The target was limonene-1,2-epoxide hydrolase from Sphingomonadales.

Target sequence: MTPIETIEAFIAAWGEYDLEKIYSFMADDIEWTDIPLSTVRGIDQVRAKIAMFPGVEACGFETHHIAANGNVVLTERTDWFEMKGKRRTIRVMGTFELDEEGKIAKWRDYLDSAEFQREFGDLAGG

Starting minibinder sequence: GESPFEQAIKVAKALLNAPKVTEEEVRAGIERLRELAKEEKDPQLIDFIRQLAGFLAFLFLGER

Modelled complex:
Amino acid sequence: MTPIETIEAFIAAWGEYDLEKIYSFMADDIEWTDIPLSTVRGIDQVRAKIAMFPGVEACGFETHHIAANGNVVLTERTDWFEMKGKRRTIRVMGTFELDEEGKIAKWRDYLDSAEFQREFGDLAGG
Amino acid sequence: GESPFEQAIKVAKALLNAPKVTEEEVRAGIERLRELAKEEKDPQLIDFIRQLAGFLAFLFLGER
């Protein structure tokens, strides 16, 4: 698969919320960053990050634009998650760096932290 | 027993999954995470736990 096709398939796996398929796209030593929120390193920390949030009822990454420069794929997206009965959205510019085996080795999402807090900050609220 | 990393995941999960938390409860959980980071020996896991504390402070309290 081309780098773009790989990331499109990765995004589709998120739309199915198929966690094992999502993990299968990731390098064992992946770095996943939400700027400015956090970086997780390695598949065990990825699993922990995903497991900490309330159950995702549905989600999807609406990709508006996608382009590649070699093994680096750039996306403009609106990601949405249905959690605790509310649909929450966050706009992101994302980068994905694929390794020589076609696995995602680095994933950085650039987002507005005030938007994130507004959309997700009431997860502990009743 | 559970490692500091495993305990940190439980602290964060309890805060994120609770129907409601007070500011006092959030701050106590954050302090517990910082204590767990001091007990953890793996530098990458120390960084993870510290970032987790910062993320929760930002998410629930609006602190940078």

All structures and changes in binding were computed predictions, and none was checked by experiment.

## Trial 1: positions 9 and 19

Modeling suggested that, with Ile9→Thr and Pro19→Asp, the binder gained affinity, and this variant became the current lead. Ile9, in helix 1, had rested against target Ala48 and Met52, which the smaller threonine only grazed, while loop position 19 stayed peripheral. Binder Phe5 now reached target Ala48, and binder Arg64 hydrogen-bonded to target Ser113. These gains may have helped, but neither swap could be credited alone.

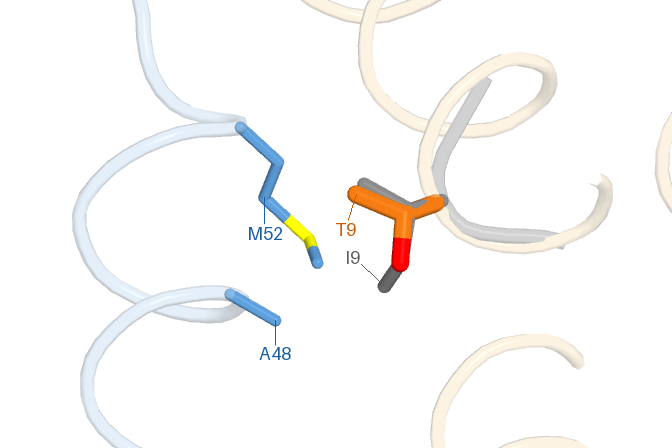
Ile9→Thr beside target Ala48 and Met52, with the old side chain gray, the new one orange and target residues blue. Each close-up shows one of several predicted models, with close polar atoms joined by dashes; a bond that most other predictions lack is treated as absent in the text.

## Trial 2: positions 17 and 19

Swapping in Asn17→Val and Asp19→Thr gave a far weaker predicted binder than the current lead. Valine still touched target Pro54 but could not replace asparagine's hydrogen bond to the target Met52 backbone, and Thr19 made little contact. A salt bridge from binder Asp47 to target Arg41 was among several losses elsewhere. Valine's branching, which helices tolerate poorly, may have contributed.

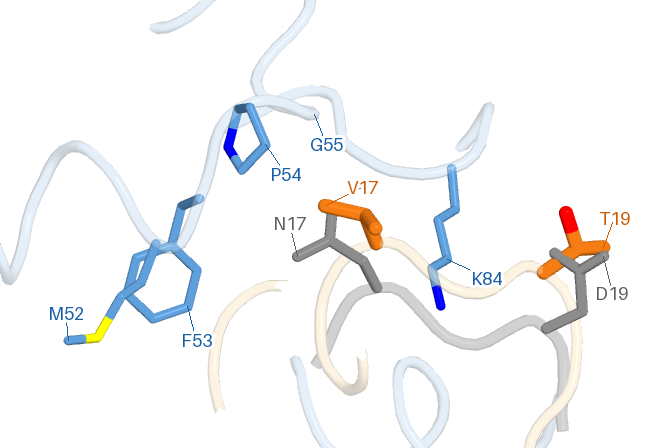
Asn17→Val and Asp19→Thr, with target Met52, Pro54 and Lys84.

## Trial 3: position 62

The Gly62→Ser variant's computed affinity appeared lower than the current lead's. Serine turned this loop's faint contact with target Gln117 into a hydrogen bond, but binder Arg64 lost its bond to target Ser113. The loop may have needed glycine's flexibility.

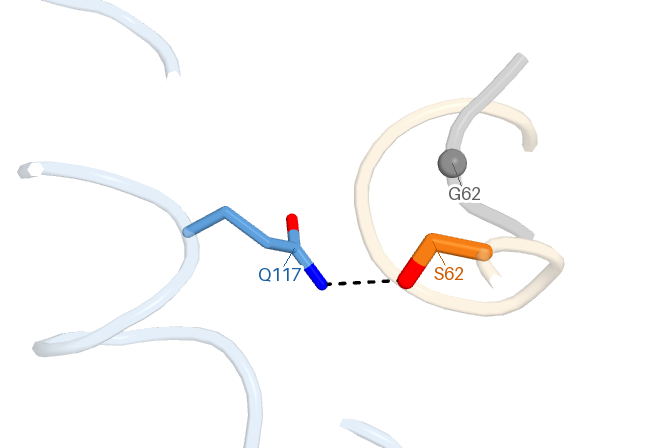
Gly62→Ser beside target Gln117.

## Trial 4: position 21

Modeling suggested that, upon Val21→Ile, the binder roughly retained its affinity, and the current lead stood. Both side chains lay against target Ala124, so the extra carbon in this loop apparently added little.

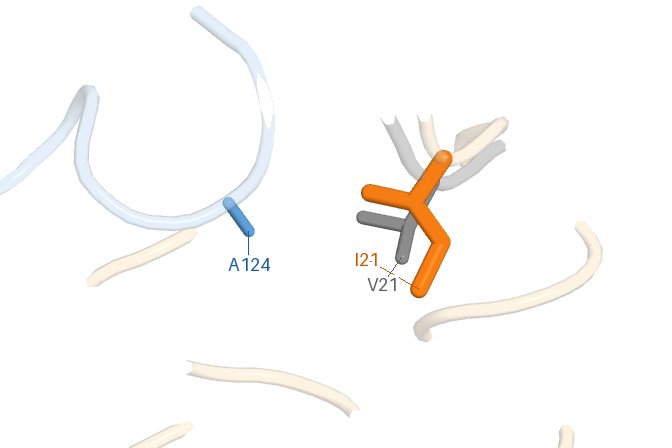
Val21→Ile beside target Ala124.

## Trial 5: position 45

With Leu45→Asn swapped in, the design ended up a stronger predicted binder and became the current lead. Leucine, in helix 3, had merely leaned on target Gln45, whereas asparagine hydrogen-bonded to it, plausibly a better match for a polar amide. Binder Thr9 also settled against target Ala48. Binder Arg64's bond to target Ser113 disappeared, suggesting that it was dispensable.

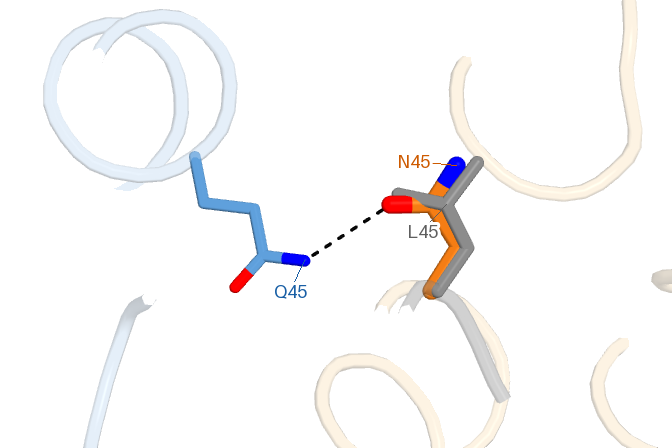
Leu45→Asn beside target Gln45.

## Trial 6: positions 17 and 52

For the variant with Asn17→Gly and Leu52→Thr, predicted affinity seemed higher, and it replaced the current lead. Glycine gave up the hydrogen bond to the target Met52 backbone, so that bond's loss alone probably did not explain trial 2. Thr52, in helix 3, kept leucine's contact with target Met52. Binder Lys13 now met target Pro54, and binder Phe48 met target Ala48. Smaller side chains may have let the helices seat more closely, although the swaps were not separated.

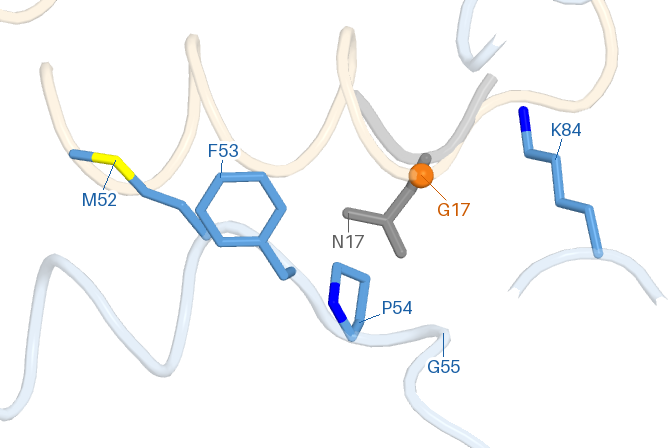
Asn17→Gly, with target Met52, Pro54 and Lys84.

## Trial 7: position 44

Upon Gln44→Asp, modeling suggested essentially unchanged affinity, and the swap was not kept. This helix 3 position lost its contact with target Arg41 but preserved its backbone hydrogen bond to target Gln45, which needs no particular side chain.

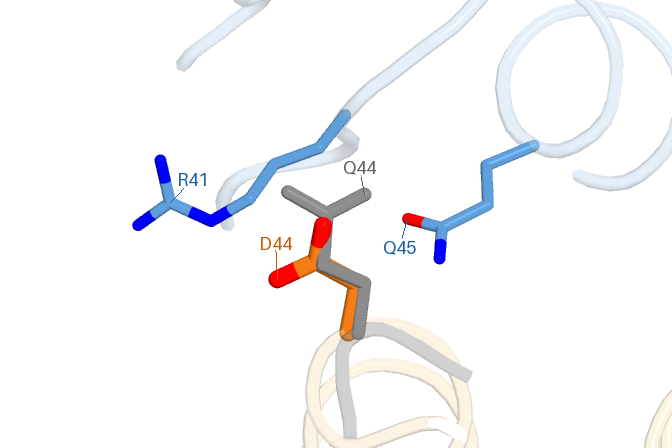
Gln44→Asp, with target Arg41 and Gln45.

## Trial 8: positions 17 and 52

Swapping in Gly17→Pro and Thr52→Arg left a much weaker predicted binder than the current lead. Proline touched target Pro54, and arginine hydrogen-bonded to target Ser38 while staying against Met52. However, the backbone hydrogen bond between binder Val21 and target Ala124 vanished, as did binder Lys13's contact with target Pro54. Proline may have strained helix 1, or arginine's bulk may have shifted the binder.

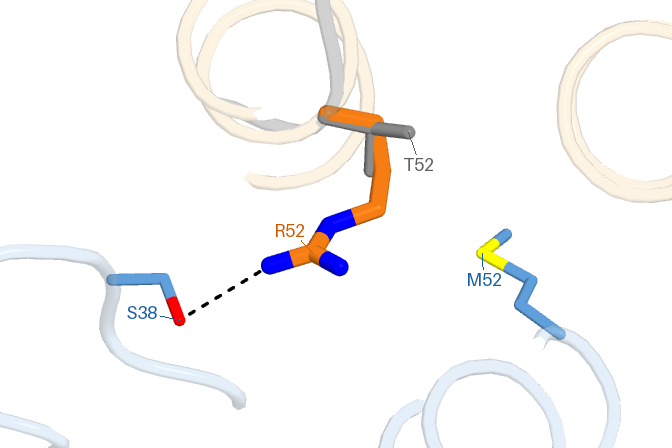
Thr52→Arg, with target Ser38 and Met52.

## Trial 9: positions 13 and 21

With Lys13→Trp and Val21→Ile, computed affinity appeared far below the current lead's. Tryptophan, in helix 1, touched target Met52 and Pro54 as lysine had. Ile21 stayed against target Ala124 but lost the backbone hydrogen bond. Because Val21→Ile had been neutral in an earlier lead, the bulky tryptophan was the likelier cause.

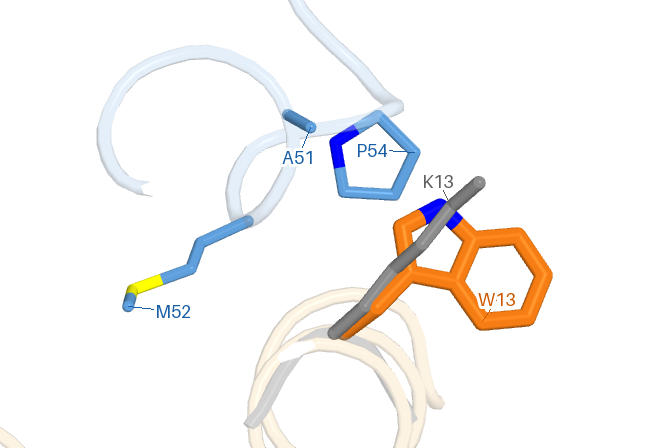
Lys13→Trp, with target Ala51, Met52 and Pro54.

## Trial 10: positions 45 and 58

Modeling suggested that, upon Asn45→Leu and Phe58→Gln, the binder lost much of its affinity. Leucine removed the hydrogen bond to target Gln45, reversing trial 5. Phe58, in helix 3, had covered target Leu37, Ser113 and Gln117 and bonded to the last through its backbone, whereas glutamine only brushed them. Both losses probably mattered.

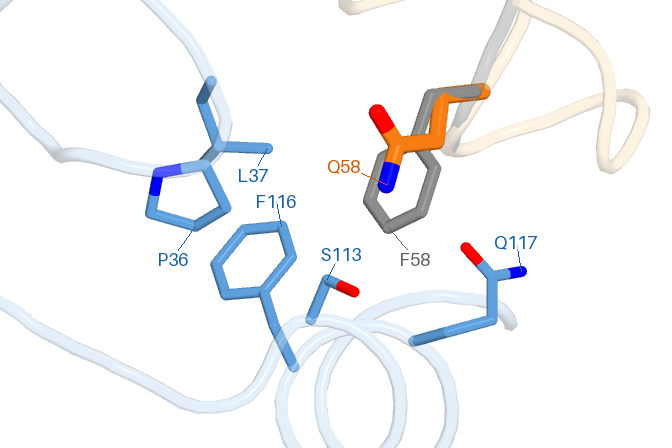
Phe58→Gln, with target Leu37, Ser113 and Gln117.

## Trial 11: positions 13 and 48

Once Lys13→Arg and Phe48→Lys were swapped in, predicted binding was far weaker than the current lead's. Arg13 traded contact with target Met52 for a hydrogen bond to the target Ala51 backbone. Lys48, in helix 3, still reached target Val40 and Gln45 but no longer Ala48 or Met52. A charged side chain likely suited this largely nonpolar patch poorly, though Arg13 may also have contributed.

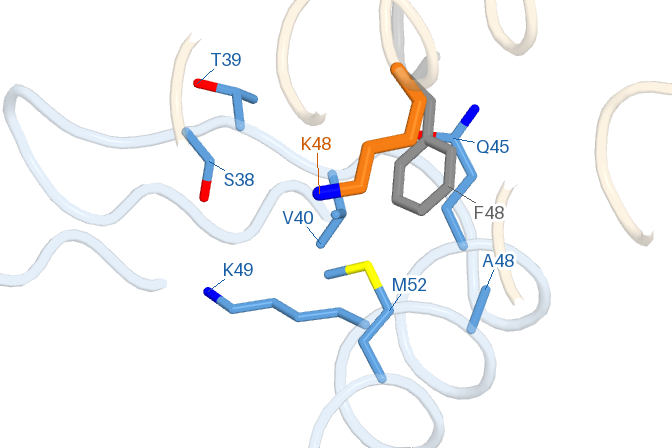
Phe48→Lys, with target Val40, Gln45, Ala48 and Met52.

## Trial 12: positions 20 and 48

The variant carrying Lys20→Tyr and Phe48→Ala seemed, in the predictions, to have much lower affinity than the current lead. Tyrosine lay against target Gly125 and Gly126, where the loop lysine had made little contact, but binder Ala48 reached only target Gln45. Together with trial 11, this pointed to a need for the Phe48 ring, although neither trial isolated it.

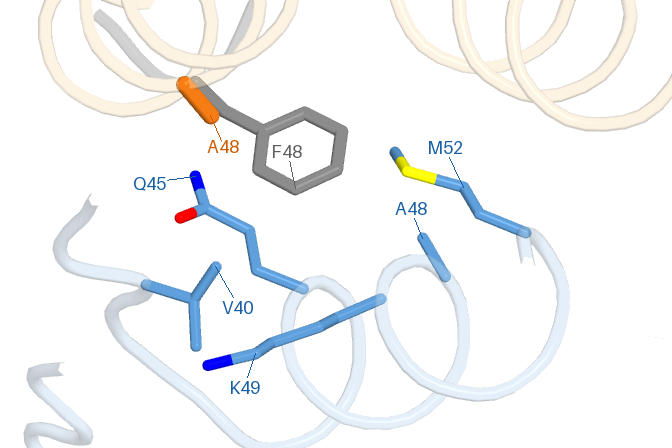
Phe48→Ala, with target Val40, Gln45, Ala48 and Met52.

## Trial 13: positions 12 and 16

Upon Ala12→Gly and Leu16→Pro, modeling suggested a large loss of affinity. In the current lead both residues touched target Met52, and Leu16 also met target Phe53. The variant could not be placed reliably, so its contacts were unknown. Glycine and proline both destabilize helices and may have disrupted helix 1.

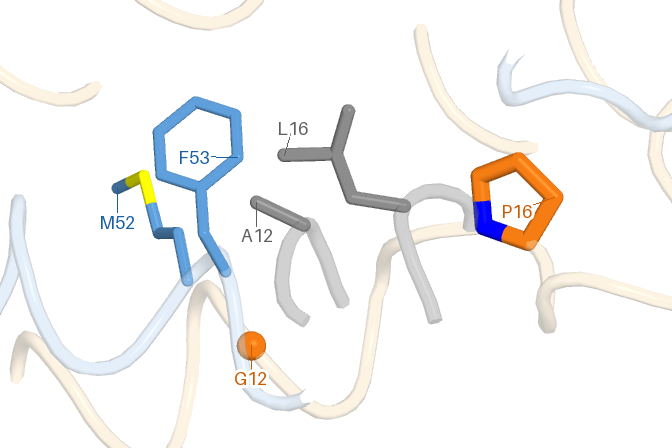
Leu16→Pro and Ala12→Gly laid onto the current lead's pose, with target Met52 and Phe53.

## Trial 14: positions 9 and 21

Swapping in Thr9→Val and Val21→Ile gave a design predicted to bind much like the current lead, which was retained. Valine, similar in shape to threonine, kept the contact with target Ala48, suggesting that the hydroxyl was unnecessary. Ile21 preserved both the contact and the backbone hydrogen bond with target Ala124.

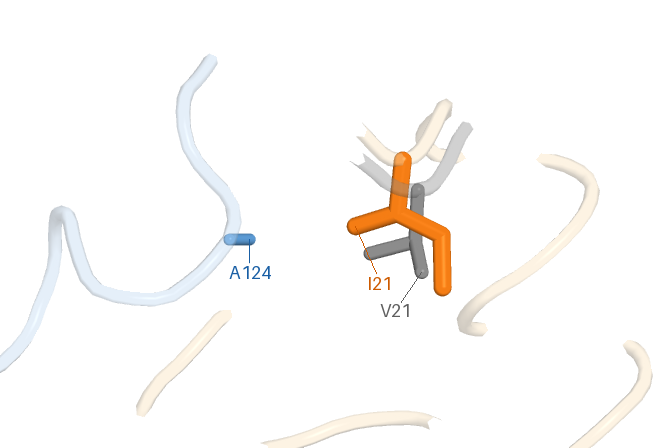
Val21→Ile next to target Ala124.

## Trial 15: position 12

The Ala12→Phe variant's modeled affinity appeared far lower than the current lead's. The ring reached target Phe53 as well as Met52, but binder Leu16 and Thr52 came away from Met52, and binder Val21 lost its backbone bond to target Ala124. Although Leu16 found new partners in target Lys84 and Leu123, the ring probably crowded a site suited to alanine.

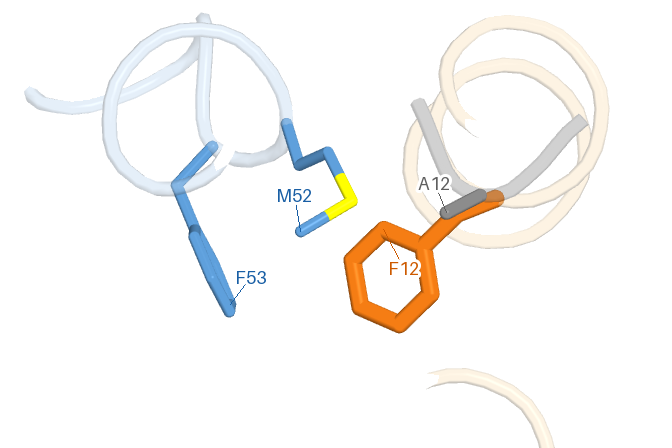
Ala12→Phe, with target Met52 and Phe53.

## Trial 16: positions 16 and 51

Modeling suggested that, with Leu16→Ile and Gln51→Thr, the binder kept about the same affinity, and neither swap was adopted. Isoleucine preserved the nonpolar contacts with target Met52 and Phe53. Thr51, in helix 3, still touched target Ser38 but lost glutamine's contact and hydrogen bond with target Thr39, apparently at little cost.

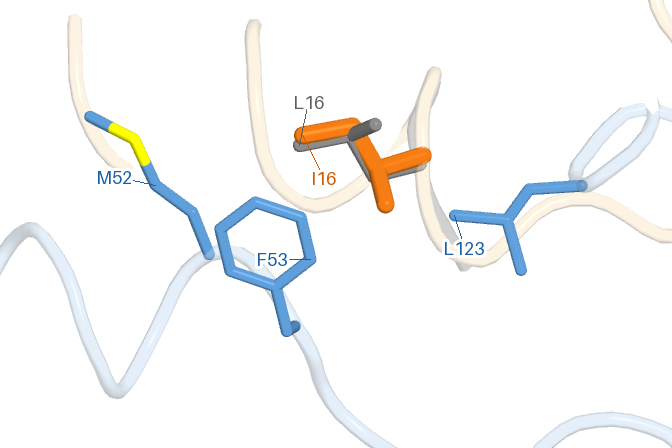
Leu16→Ile, with target Met52, Phe53 and Leu123.

## The final design and the target's preferences

The best design came from trial 6 and carried Ile9→Thr, Asn17→Gly, Pro19→Asp, Leu45→Asn and Leu52→Thr. It was predicted to bind far better than the start, with a confidently modeled interface.

Final sequence: GESPFEQATKVAKALLGADKVTEEEVRAGIERLRELAKEEKDPQNIDFIRQTAGFLAFLFLGER

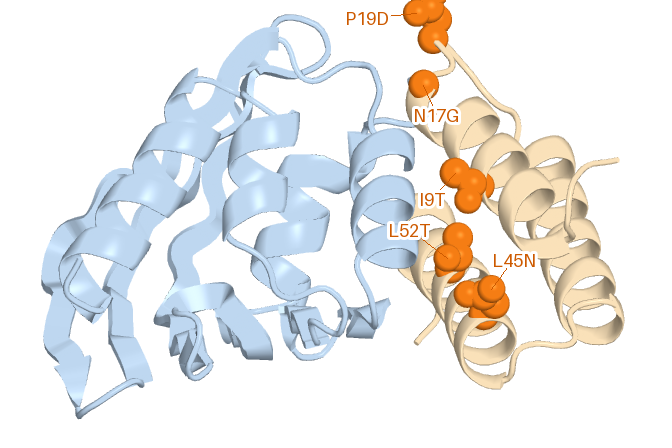
The final complex, with the target pale blue, the binder pale orange and side chains that differ from the start as orange spheres.

The predictions favored a closely fitted, largely nonpolar surface around target Met52, formed by a small Ala12, leucine or isoleucine at 16, an aromatic Phe48 and a compact Thr52. Binder Phe58 covered target Leu37, Ser113 and Gln117, while the untested Phe55, Leu59 and Phe60 extended the nonpolar face toward target Phe116, Phe120 and Leu123. Valine or isoleucine at 21 could hold the binder's loop against target Ala124. The clearest polar preference was for binder Asn45 opposite target Gln45, the only gain traced to a single swap.

The predictions disfavored bulk at binder position 12 and serine in place of Gly62. Paired swaps also argued against proline in helix 1, tryptophan at 13, valine at 17, arginine at 52 and removal of the rings at 48 or 58. New contacts tended not to raise predicted affinity when they displaced the existing fit around target Met52 and Ala124.